Substitutions in a nanobody directed at an Amoebophrya ubiquitin-like domain

The site on this ubiquitin-like domain-containing protein, from an unclassified Amoebophrya, posed a mixed chemical problem. Its strands presented methionine, valine and leucine, while the surrounding loops carried both acidic and basic side chains. A binder had to cover the nonpolar patch while accommodating the charges at its rim.

Target sequence: MPPKEAKVHPAAVPPLVVFVINAKTGATVWAEISTKVLVARLKRVVELQTGIPPKDMMLVNKGEALIDDKLIGDSRIDPFSTIMMLDGRDIPENPGGDEEAAAEEKK

Starting nanobody: DVQLVESGGGLVHPGGSLRLSCAASGRTDSIRIIGWFRQAPGKDREFVAAINLRTGIIYYADSVQGRFTISRDNDKNSVYLQMNSLKPEDTAVYYCAALVSEEVGSHDRSTVYWGRGTQVTVSS

This is the structural model for those sequences.
């Protein structure tokens, strides 16, 4: 019988819950993310839910753009806060069926 | 390897107008988004407006909707913020920022570059 490895409770990784809102569409996703991973990881979690690639994703928290190579724990993100996402994809229009208009959209 | 220079700030009376410019240089082909942010003394920086340089899709903060207009020139190396109906609470240093795509290995990444800022003061 192998010795019971101490469950490192490490718990020690205290996760953060954040909301991410698409600033164009208002669509909101929810992420639970370790403070010990990079912002790039958060962007991957958001990509899985939205299809927006990290290279096209600007995440804005309290007026600061989050930096891919910075730890979540170093990015001044409050638990349960809302992070705004700007979508930089070259898809010409919102694939959600908005009419093709050259003009800006009002929200 | 992207540089941003803001210009056009100044002192105006309430109700006045200013036009800010953000001139980009360097690897401008890789810029996805240019945005405007502002920071008033003693406050956190806040989002103002942004434009997707590929699609022309525009974003505004609620506080400036209807008063500010973001636009770009045809070569997409400059982005402008026309600020009308200015109020004292619009007083801040205005920064432009650029989301630049990076391709590192098999993963897509991005970097944000910032300008140095330009002061806008709205005062009677």
């Amino acid at each position: 019988m192998p010795p019971k490895e101490a469950k490192v409770h490490p718990a020690a990784v205290p996760p953060l819950v954040v909301f991410v809102i698409n600033a164009k569409t208002g669509a909101t996703v929810w992420a639970e993310i370790s403070t010990k991973v990079l912002v790039a990881r958060l962007k991957r979690v958001v990509e899985l839910q939205t299809g927006i690639p990290p290279k096209d994703m600007m995440l804005v928290n309290k007026g600061e753009a989050l930096i891919d190579d910075k730890l979540i724990g170093d990015s001044r993100i409050d638990p349960f806060s809302t992070i705004m996402m700007l979508d930089g994809r070259d898809i010409p229009e919102n694939p959600g069926g908005d009419e093709e208009a050259a003009a800006e959209e009002k929200k | 390897d992207v540089q941003l220079v803001e210009s056009g700030g100044g002192l105006v009376h309430p109700g006045g107008s200013l036009r800010l410019s953000c001139a980009a240089s360097g690897r401008t082909d890789s810029i996805r988004i240019i945005g405007w942010f502002r920071q008033a003394p003693g406050k956190d920086r806040e989002f103002v407006a942004a434009i997707n340089l590929r699609t022309g899709i525009i974003y505004y903060a609620d506080s400036v909707q209807g008063r500010f207009t973001i636009s770009r020139d045809n070569d997409k190396n400059s982005v402008y913020l026309q600020m009308n109906s200015l109020k004292p609470e619009d007083t801040a240093v205005y920064y432009c920022a650029a989301l630049v795509s990076e391709e590192v290995g098999s993963h897509d990444r991005s970097t944000v570059y910032w300008g140095r800022g330009t002061q806008v003061t709205v005062s009677s």

All structures and binding outcomes described here were computed rather than measured. Residues were numbered sequentially along each chain, without an antibody numbering scheme.

In the starting model, binder residues I33, F37, F47 and L99 covered the target patch of M58, V60, M84 and L86. CDR2 lay against target A23, K24 and the stretch from L86 to I91, while CDR3 reached target K43, K55, A65 and D69.

(1) The first mutant carried L99N in CDR3, where leucine had rested against target D56, M57 and M58. With L99N installed, the nanobody was predicted to be a superior binder, and the substitution was carried forward. Asparagine kept the M58 contact. Binder F37 also reached M58, binder S110 gained a hydrogen bond to the target M57 backbone, and binder R32 no longer lay near the like charge of target K55. A polar side chain may have let its neighbours settle better at the patch's edge.

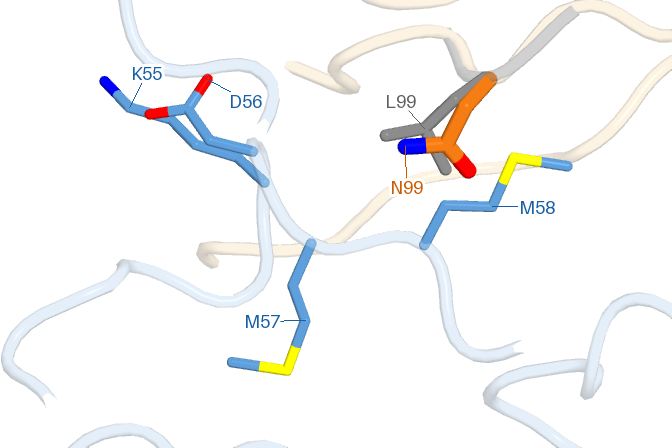
L99N beside target K55, D56, M57 and M58, with the old side chain gray, the new one orange and target residues blue. Dashes in these pictures mark polar contacts in a single prediction; the text goes by what most predictions agree on, which may be fewer bonds.

(2) Y59A removed a CDR2 tyrosine that had contacted target A23, K24 and L86 and hydrogen-bonded to the D87 backbone. Under Y59A, predicted affinity fell steeply below that of the best design so far. No reliable binding arrangement emerged, presumably because alanine supplied neither the ring's broad surface nor its hydroxyl.

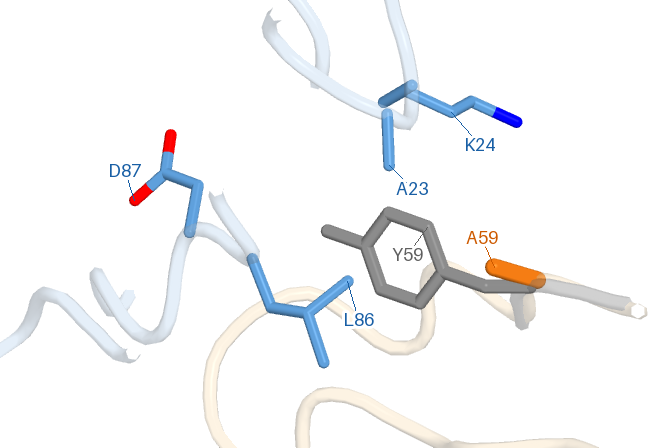
Y59A laid onto the earlier design's pose, near target A23, K24, L86 and D87.

(3) V112Y replaced a CDR3 valine lying against target M58 and A65. According to the prediction, this mutant bound far worse than the best design so far. The complex could not be modelled with confidence, and tyrosine may have been too bulky for the space valine occupied.

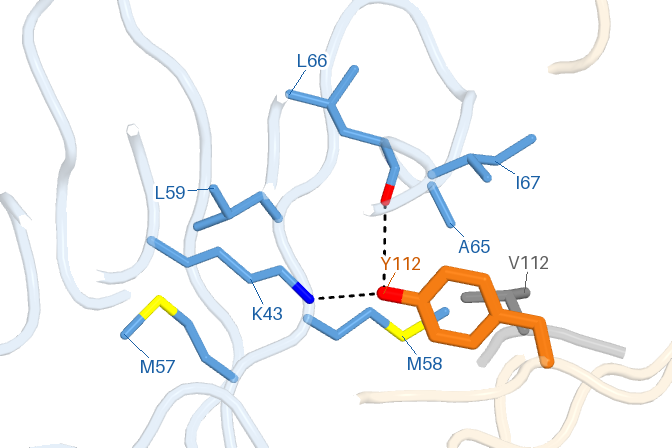
V112Y among target K43, M58, A65 and neighbouring residues.

(4) R109H+V112A changed that valine together with the CDR3 arginine that had formed a salt bridge to target D69. The effect of the pair was a large drop in predicted affinity. The nanobody's placement became uncertain. Histidine, shorter and mostly neutral, probably could not sustain the bridge, and alanine offered less nonpolar surface, but their effects were not separated.

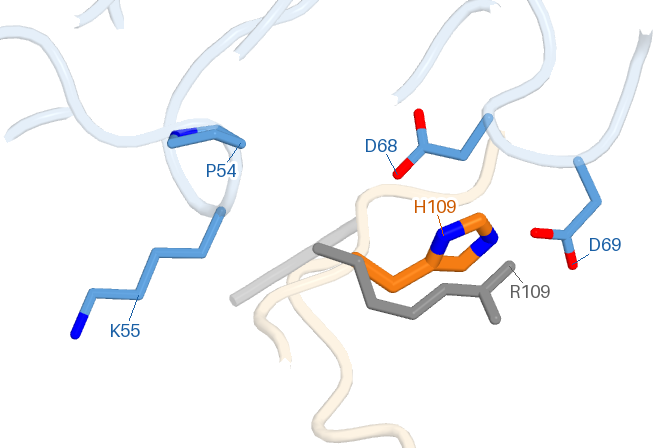
R109H superimposed on the earlier design's pose, with target P54, K55, D68 and D69.

(5) R54N altered a CDR2 arginine that had paired with target D56, hydrogen-bonded to the G88 backbone and touched R89 and D90. Here the substitution greatly lowered predicted binding. Asparagine retained only the D90 contact. Binder R45 also lost its salt bridge to target E64, and binder R32 again approached target K55. Arginine's reach and charge apparently suited this acidic part of the rim.

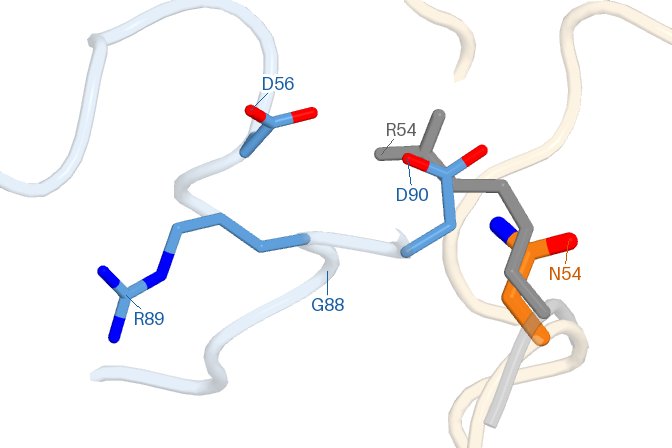
R54N with target D56, G88, R89 and D90.

(6) R32Y+R109K replaced arginines in CDR1 and CDR3 that had formed salt bridges to target D56 and D69, respectively. With both installed, the nanobody was predicted to be far inferior to the best design so far. No dependable structure resulted. Lysine preserved a positive charge whereas tyrosine did not, making loss of the D56 pairing a plausible contributor.

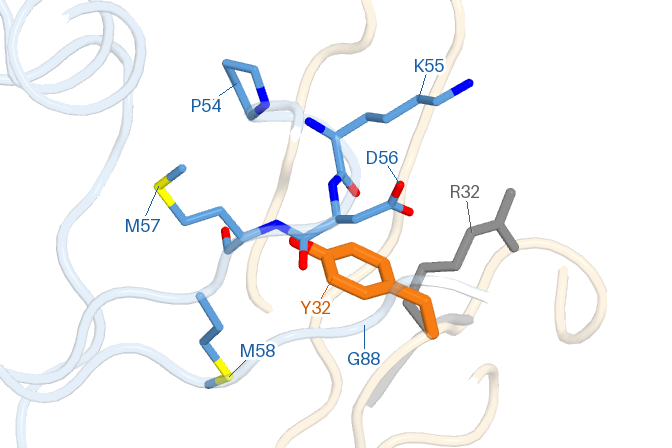
R32Y laid onto the earlier design's pose, near target K55, D56, M58 and G88.

(7) R54S+S101G combined a change to the arginine facing target D56 and G88 with one to a CDR3 serine that had grazed target K55. Under this pair, computed affinity moved downward. Binder S54 hydrogen-bonded to target D90, and binder D44 gained a salt bridge to target R76, but binder R32 came near target K55. The new contacts may have only partly replaced those of arginine, although glycine's contribution was unresolved.

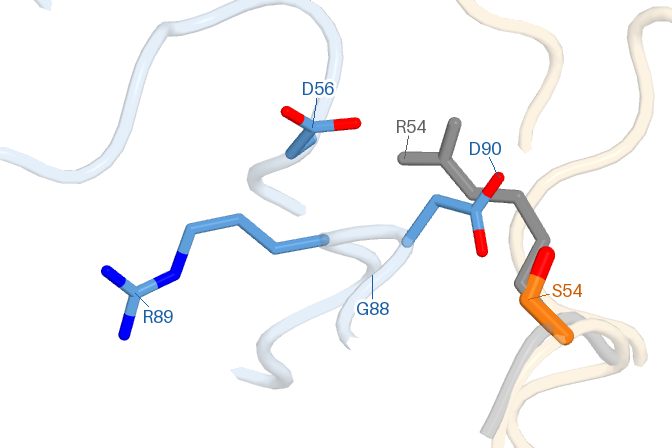
R54S beside target D56, G88, R89 and D90.

(8) N52Q lengthened a CDR2 asparagine that had touched target G88 and hydrogen-bonded to the backbone of D87 and R89. The prediction had this mutant binding far worse than the best design so far. Its docking was uncertain. Because the amide was preserved, the likely cause was geometric, with the extra methylene displacing it from its backbone partners.

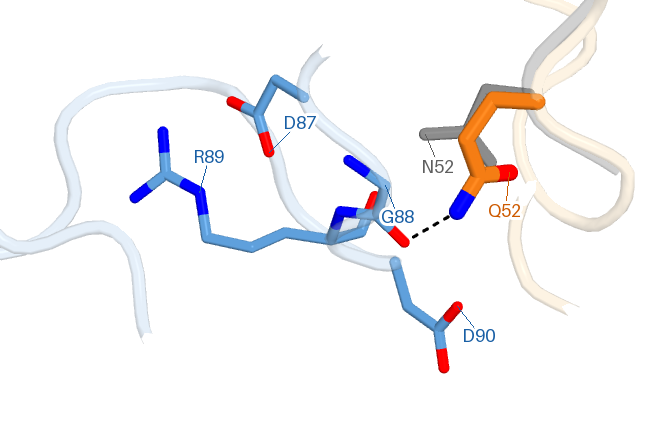
N52Q alongside target D87, G88, R89 and D90.

(9) R109K alone replaced the arginine paired with target D69. Its effect was to lower predicted affinity. Lysine kept the salt bridge and added contact with target D68, so the contacts did not explain the decline, though arginine's broader guanidinium group may have paired better. The milder loss than in mutant 6 suggested that R32Y had added its own penalty there.

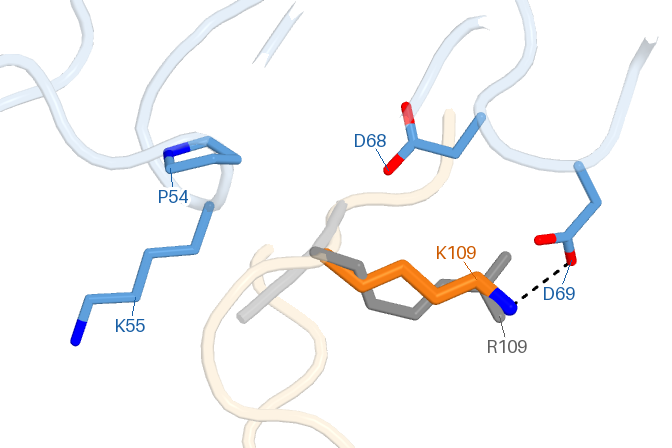
R109K with target P54, K55, D68 and D69.

(10) T111S removed a methyl group from a CDR3 residue with no persistent target contact. Here the substitution raised predicted binding, and L99N+T111S became the best design so far. Serine likewise made no lasting contact, and neighbouring binder V112 lost touch with target M58. These changes did not account for the gain, which may have reflected loop conformation.

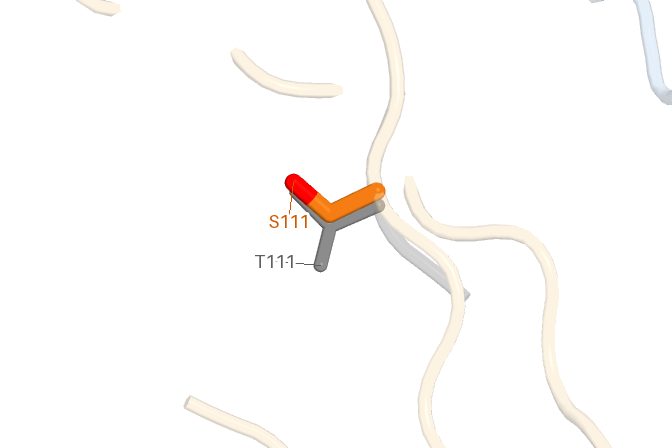
T111S, with no target residue close enough to be drawn.

(11) R54G deleted the side chain that had engaged target D56, G88 and D90. With glycine installed, the nanobody was expected to be a much poorer binder. It only brushed D90, and binder R32 again neared target K55. As with asparagine and serine, loss of the salt bridge and backbone hydrogen bond was the likely cost.

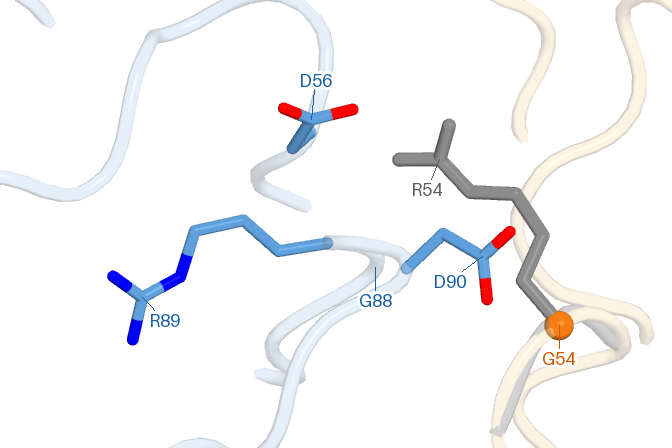
R54G near target D56, G88, R89 and D90.

(12) I33L+V112Y changed a CDR1 isoleucine seated on target M58, L86 and G88, together with the valine against target A65. Under these substitutions, predicted affinity dropped sharply. No trustworthy complex was obtained. V112Y alone had behaved similarly in an earlier design, so the effect of leucine's different branching could not be judged.

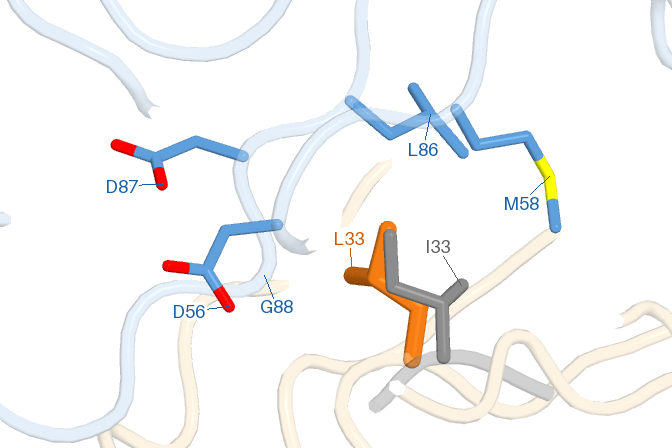
I33L among target D56, M58, L86, D87 and G88.

(13) S101L enlarged the CDR3 serine that had lightly touched target K55. According to the prediction, this mutant bound far worse than the best design so far. Its binding mode was unresolved, but a bulky nonpolar group may have crowded the loop or been poorly suited to the charged rim.

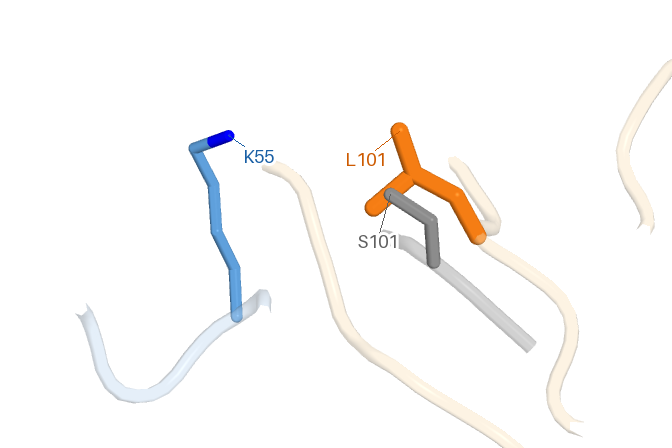
S101L beside target K55.

(14) L53W+I58T altered CDR2 residues that had both lacked stable contact with the target. Their joint effect was to raise predicted affinity, and both were carried forward. Neither new side chain engaged the target steadily. Binder I33 gained contact with target D87, while binder D108 left target K55 and binder S110 lost hydrogen bonds to the target P54 and M57 backbones. An indirect adjustment of the fit was possible, but the contacts gave no clear explanation, and neither substitution could be credited alone.

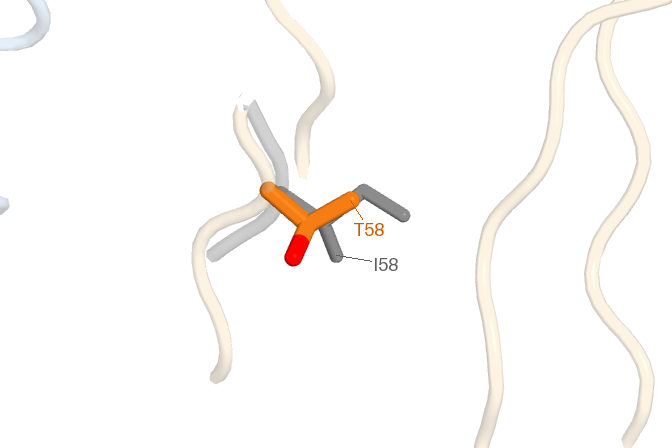
I58T, with no target residue near enough to be shown.

(15) V112H placed histidine where valine had met target A65. Here predicted binding fell far below that of the best design so far. Histidine touched both target M58 and A65, but binder R54 exchanged its salt bridge to target D56 for one to D90 and lost its hydrogen bond to G88. The larger ring may have shifted the nanobody enough to disturb CDR2.

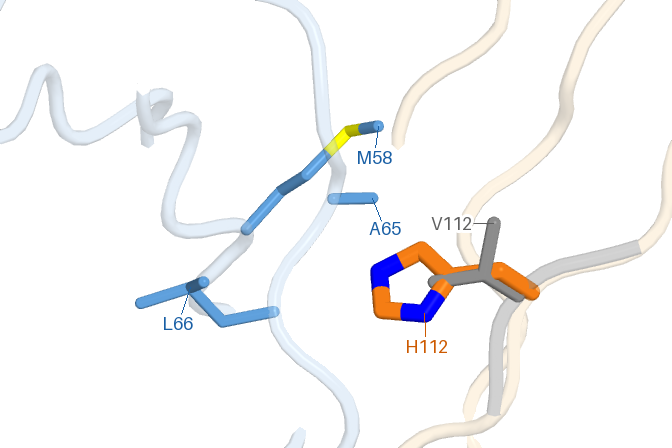
V112H with target M58, A65 and L66.

(16) S101D introduced a negative charge at the serine that had skimmed target K55. With S101D installed, the nanobody was predicted to be a roughly equivalent binder, and the substitution was not retained. Aspartate made fuller contact with K55 but formed no salt bridge. Set against leucine, this suggested a tolerance for small polar groups.

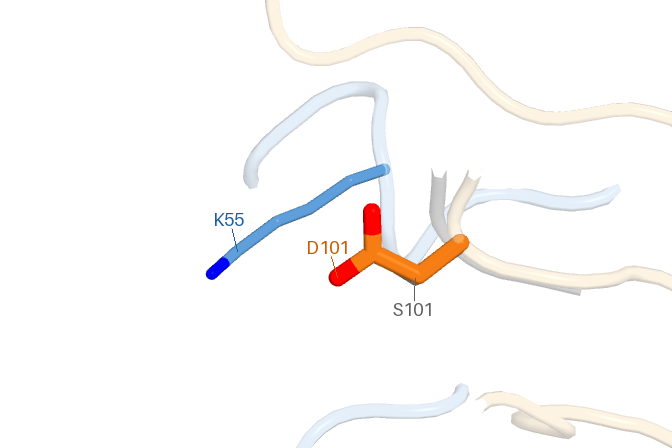
S101D next to target K55.

(17) I57S shortened a CDR2 isoleucine that had leaned on target K24. Under I57S, computed affinity hardly moved, and the best design so far was unchanged. Serine scarcely reached K24, but binder T58 gained a backbone hydrogen bond to that residue and binder D108 regained contact with target K55, possibly offsetting the lost packing.

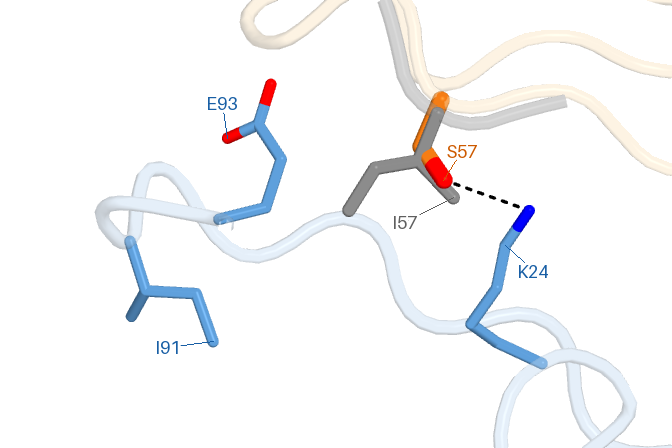
I57S near target K24, I91 and E93.

The best design overall was L53W+I58T+L99N+T111S, which was predicted to bind far better than the starting nanobody. In its confidently modelled interface, binder N99 touched target M58 and hydrogen-bonded to the M57 backbone, and binder D108 formed a salt bridge with target R44.

Final sequence: DVQLVESGGGLVHPGGSLRLSCAASGRTDSIRIIGWFRQAPGKDREFVAAINWRTGITYYADSVQGRFTISRDNDKNSVYLQMNSLKPEDTAVYYCAANVSEEVGSHDRSSVYWGRGTQVTVSS

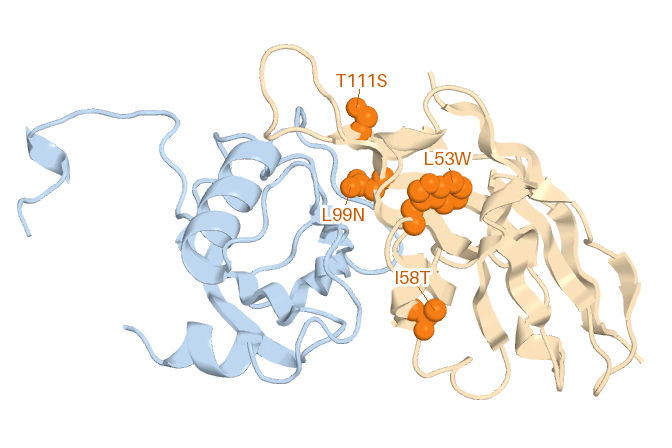
The whole final complex, with the target pale blue, the binder pale orange and side chains differing from the start as orange spheres.

Taken together, the predictions favored a binder that covered the nonpolar patch, here with I33, F37 and F47, and met the rim with closely fitted polar groups. On the binder, these were arginine at 54 and probably 32 for target D56, arginine at 109 for target D69, and asparagine at 52 and tyrosine at 59 for the target backbone around D87. Asparagine was preferred to leucine at binder position 99, compact valine suited 112, and a small polar residue suited 101. Position 57 tolerated serine, while S111 and the W53 and T58 pair were favored without steady target contact. The predictions argued against replacing the interface arginines, lengthening N52, truncating Y59, or placing bulky side chains at 101 or 112.